Q: The target is a ubiquitin-like domain-containing protein from Bangiophyceae: MIDVICDDRLGVKLRVRCNPDDTIADLKKLIAAQTGTRAEKLRIQKFYTVYKDHIMLSDYEIKHGTEVEIYYD

The starting binder is a nanobody, numbered sequentially along its chain: QVQLQESGGGLVQAGSSLRLACAATGSIYSPSIMGWYRQAPGKQRGMVAIISLFGITRYADSVKGRFTISRDNAKNTVYLQMNSLKPEDTATYYCHAANLEVTRSGVIRYDYWGQGTQVTVSS

A model of the two together, with the target as the first chain:
């Protein structure tokens, strides 16, 4: 289990507990459940890299305490 | 541990407006859900309005069109604008926040409540 910190840079800050072998799609579903929104409306990125749904968190080197940006389309 | 502090209650005449505010402190993380519940003497506490982190709202039928919930995520603060107040709105109003920890194995819900603020509407 790792904590991923999701921040929309507009005042939203979330701690999401997940597994390193979860995909980005899995992370979106966790964020959606935690926030009462739809996973398909989320985009997750870090700096200029938009994370792709089918890739595992560990493959992007997302570790415990990693901060990622979230955007709601 | 989230702490909630309500403000803005009082005694007003029917037809008047009030704005309640509630700030969540004690955590840097945004509550998943914030809302307002109310309880009149001899009644069960009931939902008035709730708002999700991204602005999805739900209202009790008795307040639709008169009350508006909003939140300022930067301040972790929820507001309830109460217009066209009726004596039936007289109650203690409680701020509520919920944090959801969602994992593959399930959802853990943590609920937090304020101390309550009295709203009294006279004829």
């Amino acid at each position: 289990m790792i904590d991923v910190i999701c921040d929309d840079r507009l005042g939203v800050k979330l701690r999401v507990r997940c597994n390193p072998d979860d995909t980005i799609a899995d992370l979106k579903k966790l964020i959606a459940a935690q926030t009462g929104t739809r996973a398909e409306k989320l985009r997750i990125q870090k700096f200029y890299t938009v994370y792709k749904d089918h890739i595992m968190l560990s493959d992007y080197e997302i570790k415990h305490g990693t901060e990622v940006e979230i955007y709601y389309d | 541990q989230v702490q909630l502090q309500e403000s803005g209650g009082g005694l007003v005449q029917a037809g008047s407006s009030l704005r309640l505010a509630c700030a969540a402190t004690g955590s840097i993380y945004s509550p998943s859900i914030m809302g307002w519940y109310r309880q009149a003497p001899g009644k069960q506490r009931g939902m008035v309005a709730i708002i999700s982190l991204f602005g999805i709202t739900r209202y009790a039928d008795s307040v639709k069109g008169r009350f508006t919930i909003s939140r300022d995520n930067a301040k972790n603060t929820v507001y309830l604008q109460m217009n066209s107040l009726k004596p039936e709105d007289t109650a203690t109003y409680y701020c509520h926040a919920a944090n959801l920890e969602v994992t593959r194995s399930g959802v853990i819900r943590y609920d937090y409540w304020g101390q309550g603020t009295q709203v009294t509407v006279s004829s």

A: All structures and effects on binding here are computed estimates, untested by experiment.

Q: In your opinion, does Leu53Phe, in the binder's CDR2, push predicted affinity up or down?

A: Down. Leu53 rests against the target's Val12, Leu14 and Thr35, whereas with phenylalanine the complex cannot be placed reliably. The rigid ring may be too bulky for that space. The starting design remains the reference, meaning the best design so far.

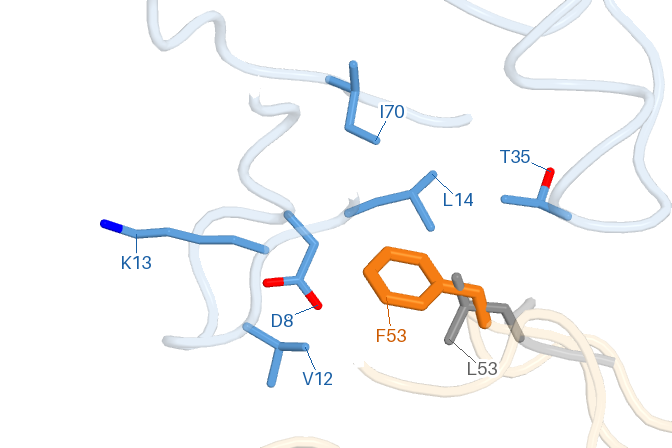
Leu53Phe near the target's Val12, Leu14 and Thr35, with the old side chain gray, the new one orange and target residues blue. Each close-up shows one of several predicted models, with close polar atoms joined by dashes; the discussion ignores those that don't recur across predictions.

Q: Is Tyr29Leu, in CDR1, likely to harm binding?

A: Yes, it is likely harmful. Tyr29 lies across the target's strand residues Ile5, Lys13, Leu14 and Arg15, and the leucine variant has no dependable pose. A smaller, branched side chain probably cannot cover that surface as a flat ring does.

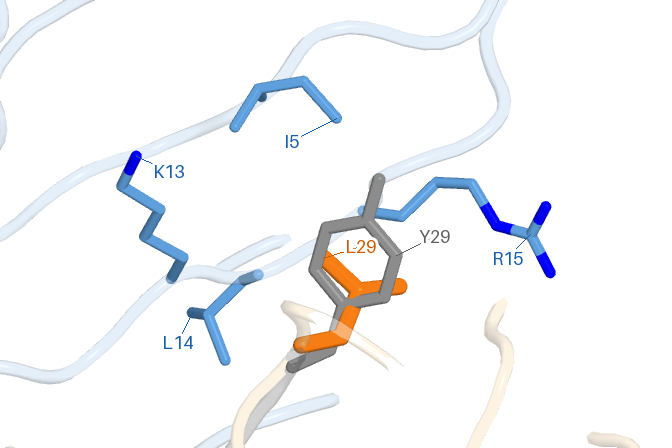
Tyr29Leu beside the target's Ile5, Lys13, Leu14 and Arg15.

Q: True or false: with Ile28Val in CDR1, predicted binding falls below that of the reference.

A: False; it is predicted to bind about as well. Ile28 leans on the target's Lys13, while the shorter valine only grazes it, so that contact seems to matter little. The reference keeps isoleucine.

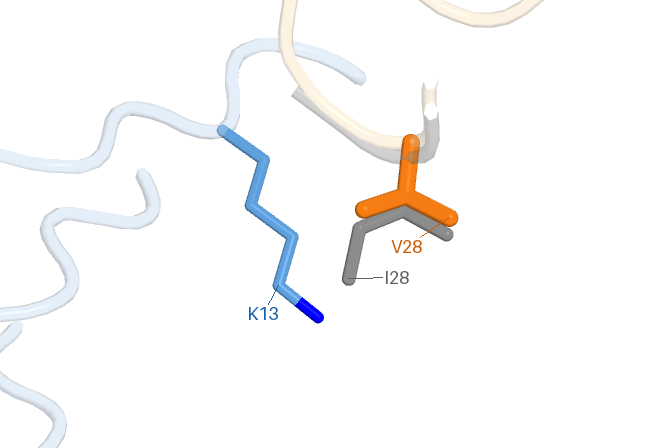
Ile28Val next to the target's Lys13.

Q: Which way does Tyr29Arg move the modeled affinity?

A: Down. Tyrosine's fit over the target's strands gives way to an uncertain pose. Arginine would bring positive charge near the target's Lys13 and Arg15, but since neutral leucine also does worse, the missing ring is the simpler explanation.

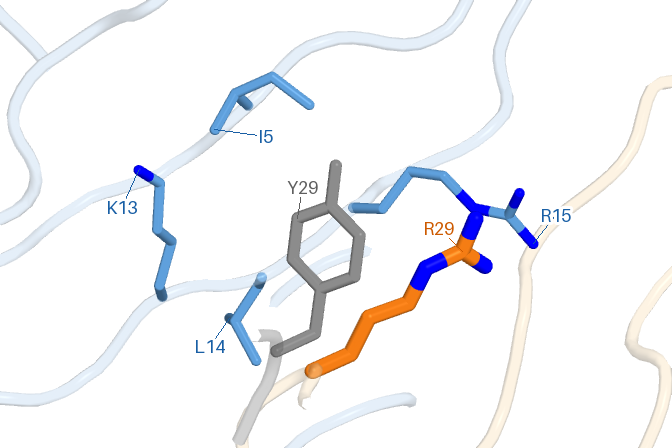
Tyr29Arg laid onto the earlier design's pose, with the target's Ile5, Lys13, Leu14 and Arg15.

Q: Should we expect Ser30Asn, also in CDR1, to hurt binding?

A: Yes, harm is expected. Ser30 hydrogen-bonds to the target's backbone at Gly11 and Lys13, and its own backbone pairs with that of Lys13. With asparagine, no clear arrangement emerges. Its longer side chain may not fit where the chains run so close.

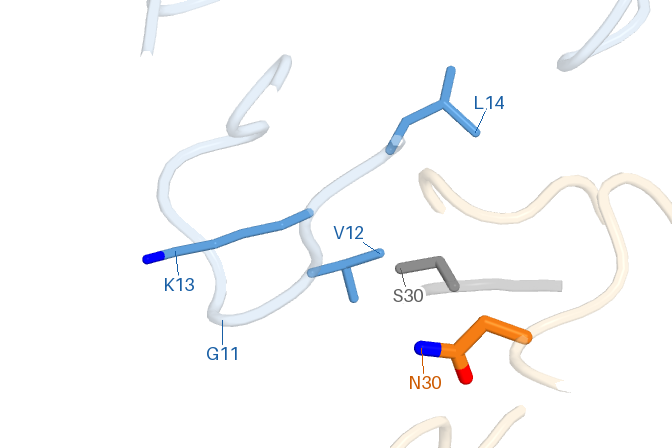
Ser30Asn beside the target's Gly11, Val12, Lys13 and Leu14.

Q: True or false: Ile56His, in CDR2, leaves the binder with weaker predicted binding.

A: True, it is predicted to bind less well. Ile56 only brushes the target's Gly36, yet the histidine variant has no trustworthy pose. So faint a contact does not explain the loss.

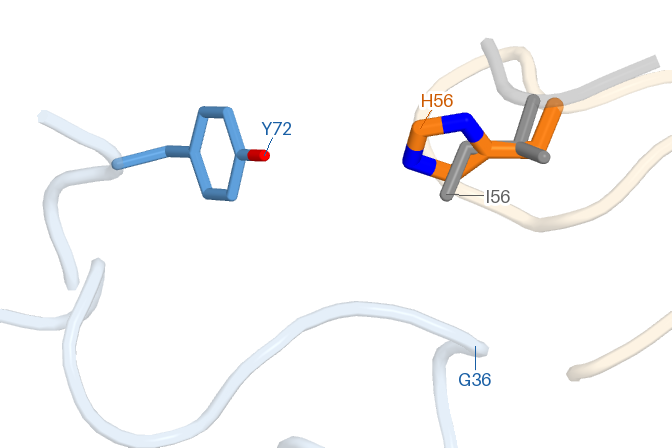
Ile56His with the target's Gly36 and Tyr72.

Q: Does Ser52Ala, in CDR2, raise or lower the computed affinity?

A: Neither, it seems. Serine and alanine both just reach the target's Thr35, suggesting that the hydroxyl contributes little. Nearby, the binder's Ser30 gains contact with the target's Val12, while its Leu53 loses the target's Leu14. The substitution is not kept.

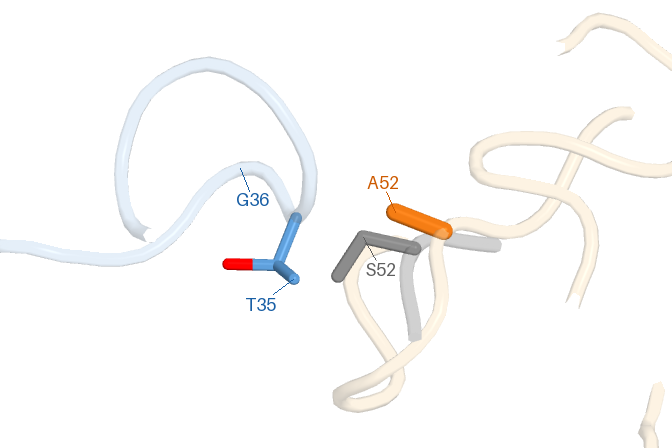
Ser52Ala near the target's Thr35 and Gly36.

Q: Is Phe54Leu, in the same loop, likely to be detrimental?

A: Yes, it likely weakens binding. Phe54 nestles among the target's Val12, Thr35, Thr37 and Tyr72, and with leucine the docking becomes uncertain. Both are hydrophobic, so the ring's size and shape probably matter.

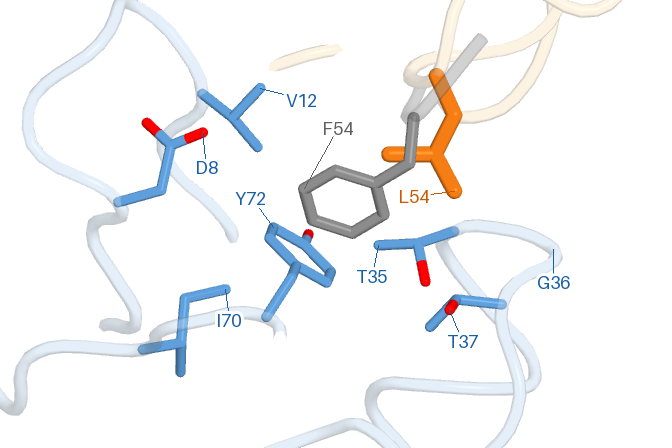
Phe54Leu among the target's Val12, Thr35, Thr37, Ile70 and Tyr72.

Q: True or false: with Ser52Trp, modeled binding no longer matches the reference's strength.

A: False; it is predicted to bind better. Where serine hardly reaches the target's Thr35, tryptophan lies against both Thr35 and Gly36, at the end of a helix. Glycine leaves its backbone exposed, which plausibly suits a broad ring. The gain comes even though the binder's Ser30 loses its hydrogen bond to the target's Gly11. This design becomes the reference.

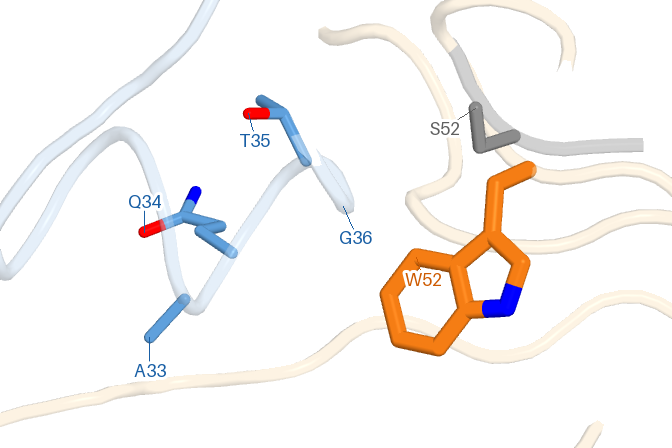
Ser52Trp beside the target's Ala33, Gln34, Thr35 and Gly36.

Q: What is your view of Ser32Arg in CDR1: predicted affinity up or down?

A: Far down. Ser32 hydrogen-bonds to the backbone of the target's helix residue Gln34, and the arginine variant finds no convincing placement. A site within a serine's reach of the backbone probably has no room for so long a side chain.

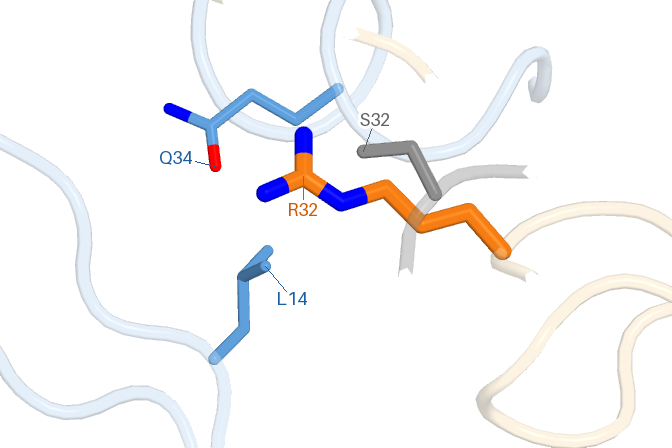
Ser32Arg with the target's Leu14 and Gln34.

Q: Is Ser30Asn likely to be harmful with Trp52 in place?

A: Yes, likely very harmful. In this reference, Ser30 still hydrogen-bonds to the backbone of the target's Lys13, and asparagine again leaves the pose unresolved. The preference for serine therefore seems to hold even without the bond to the target's Gly11.

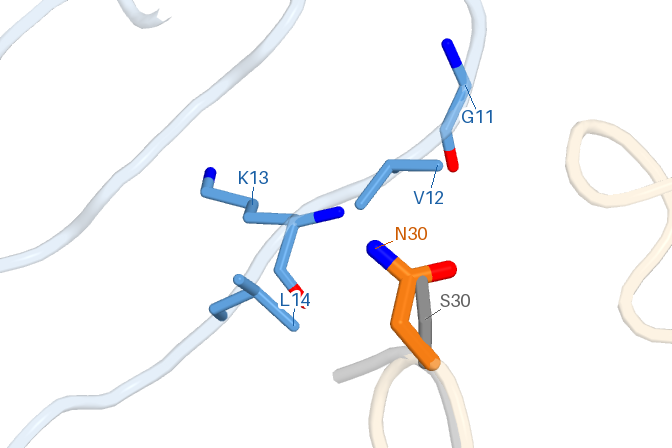
Ser30Asn laid onto the earlier design's pose, beside the target's Gly11, Val12, Lys13 and Leu14.

Q: True or false: Ser32Tyr is predicted to bind less well than the reference.

A: True, far less well in the prediction. Serine's bond to the backbone of the target's Gln34 gives way to a complex that cannot be placed with any certainty. Tyrosine has a hydroxyl too, but at the far end of a ring. As with arginine, excess size is the likely problem.

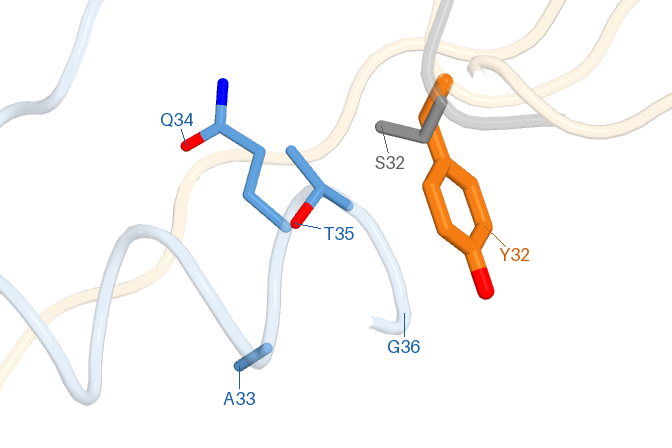
Ser32Tyr near the target's Ala33, Gln34, Thr35 and Gly36.

Q: Does Arg104Phe, in CDR3, send the expected affinity up or down?

A: Up. Arg104 forms salt bridges with the target's Asp21 and Asp22, whereas phenylalanine settles against the helix residues Asp26 and Leu30. Exposed salt bridges often add little because water competes for the charges, so covering Leu30 may be worth more. Phe104 joins Trp52 in the new reference.

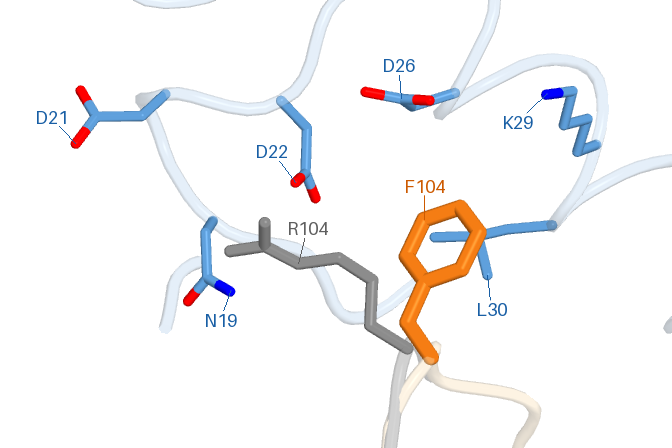
Arg104Phe with the target's Asp21, Asp22, Asp26 and Leu30.

Q: Is Leu53Val likely to damage binding?

A: No, it is likely beneficial. Valine keeps leucine's contacts with the target's Val12 and Thr35 but gives up Leu14. The binder's Glu101 also switches its salt bridge from the target's Arg15 to Arg17. Given the earlier phenylalanine result, a compact side chain may let the loop sit more comfortably, though the contacts do not establish the cause. Val53 is carried into the reference.

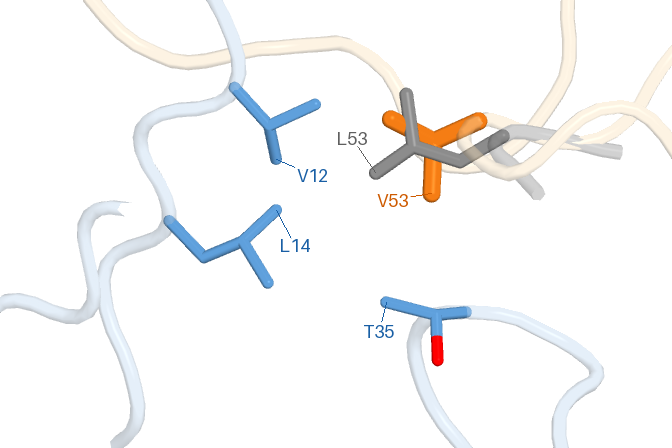
Leu53Val beside the target's Val12, Leu14 and Thr35.

Q: True or false: Phe104Tyr lowers the predicted binding strength.

A: True, it is predicted to bind less well. Phenylalanine's contacts with the target's Asp26 and Leu30 vanish, and tyrosine merely skims Asn19. Elsewhere, the binder's Val102 trades the target's Gln34 for Leu30, its Thr103 loses Met1, and its Ile28 gains Lys13. The added hydroxyl may be hard to accommodate against the helix, displacing the ring.

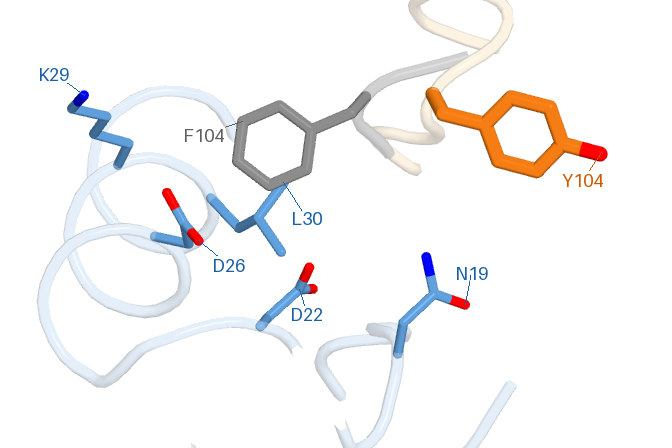
Phe104Tyr with the target's Asn19, Asp22, Asp26 and Leu30.

Q: And does Phe104Leu shift the modeled affinity up or down?

A: Down. Unlike phenylalanine on the target's Asp26 and Leu30, leucine makes no lasting contact with the target. Hydrophobicity alone seems insufficient, and the ring's reach and flat face probably count. The reference keeps Phe104.

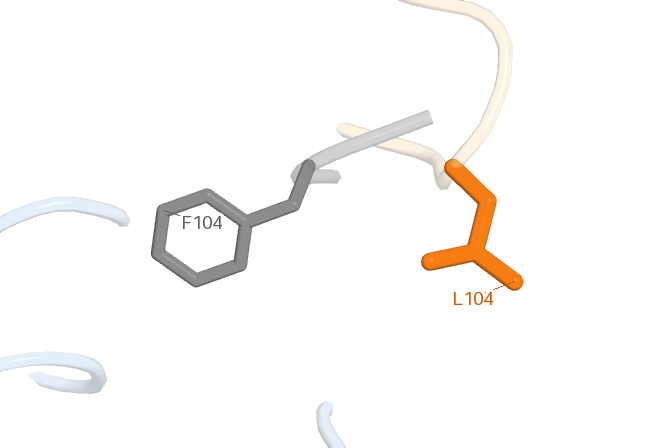
Phe104Leu with the old binder laid onto the new pose and no target residue close enough to be drawn.

Q: Would you expect Trp52Glu to be harmful to binding?

A: Yes, it is expected to be very harmful. Glutamate makes only glancing contact with the target's Thr35 and Gly36, which tryptophan covers, and its charge finds no partner. CDR3 changes too: Phe104 loses the target's Asp26 and Leu30, and Thr103 loses Met1, although Val102 gains Leu30. This suggests that the tryptophan helps steady the wider interface.

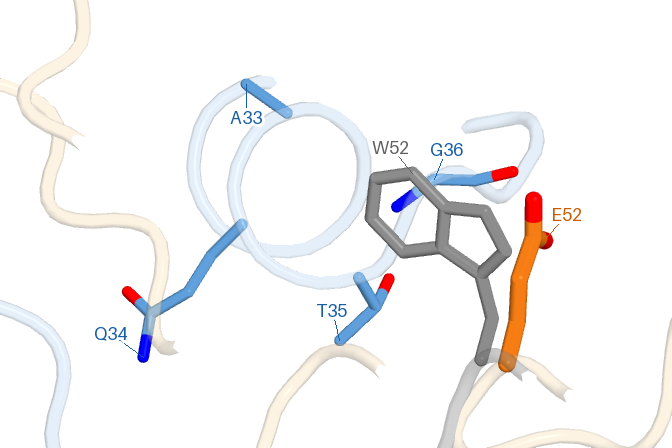
Trp52Glu near the target's Ala33, Gln34, Thr35 and Gly36.

Q: True or false: with Phe54Lys, predicted binding drops below that of the reference.

A: True, it is predicted to be weaker. Phe54 here contacts the target's Val12, Thr35, Thr37 and Ile70. Lysine forms a salt bridge with Asp8 and lies against Thr37 and Tyr72, but leaves the others behind. The charge pair apparently cannot make up for the ring, consistent with the leucine result.

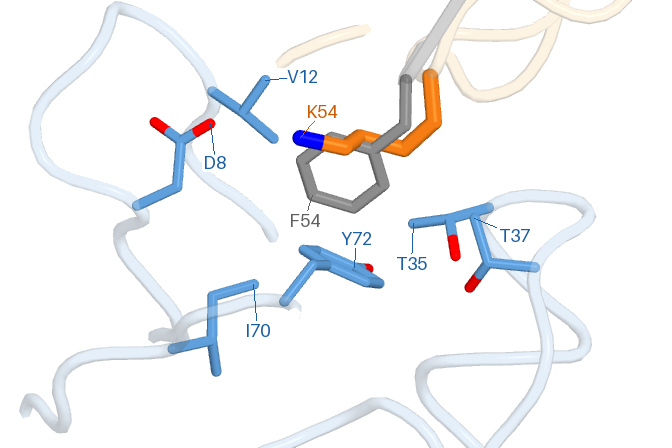
Phe54Lys among the target's Asp8, Val12, Thr35, Thr37, Ile70 and Tyr72.

Q: Which design is best overall?

A: The one combining Ser52Trp, Leu53Val and Arg104Phe. It is predicted to bind far better than the starting design, with a confidently modeled interface.

Its sequence is: QVQLQESGGGLVQAGSSLRLACAATGSIYSPSIMGWYRQAPGKQRGMVAIIWVFGITRYADSVKGRFTISRDNAKNTVYLQMNSLKPEDTATYYCHAANLEVTFSGVIRYDYWGQGTQVTVSS

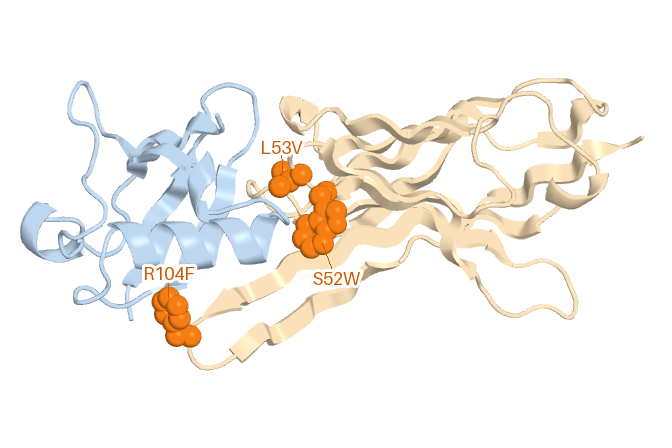
The whole final complex, with the target pale blue, the binder pale orange and the side chains that differ from the start as orange spheres.

Q: What does this target want from a binder?

A: The predictions favor aromatic rings on its shallow surfaces: the binder's Tyr29 across the target's Ile5 and Lys13 to Arg15, Trp52 over Thr35 and Gly36, Phe54 among Val12, Thr35, Thr37 and Ile70, and Phe104 against Asp26 and Leu30. Between these they favor small residues, with the binder's Ser30 and Ser32 bonding to the target's backbone at Lys13 and Gln34, and a compact Val53 beside Val12 and Thr35. The binder's Asn73 and Leu100 through Thr103 also make contact, but no round tests their importance.

The predictions argue against added bulk at binder positions 30, 32 and 53, histidine at 56 and tyrosine at 104. They also disfavor swapping the rings at 29, 54 or 104 for leucine, or trading any of these interface rings for the charged residues tried, even where a salt bridge forms.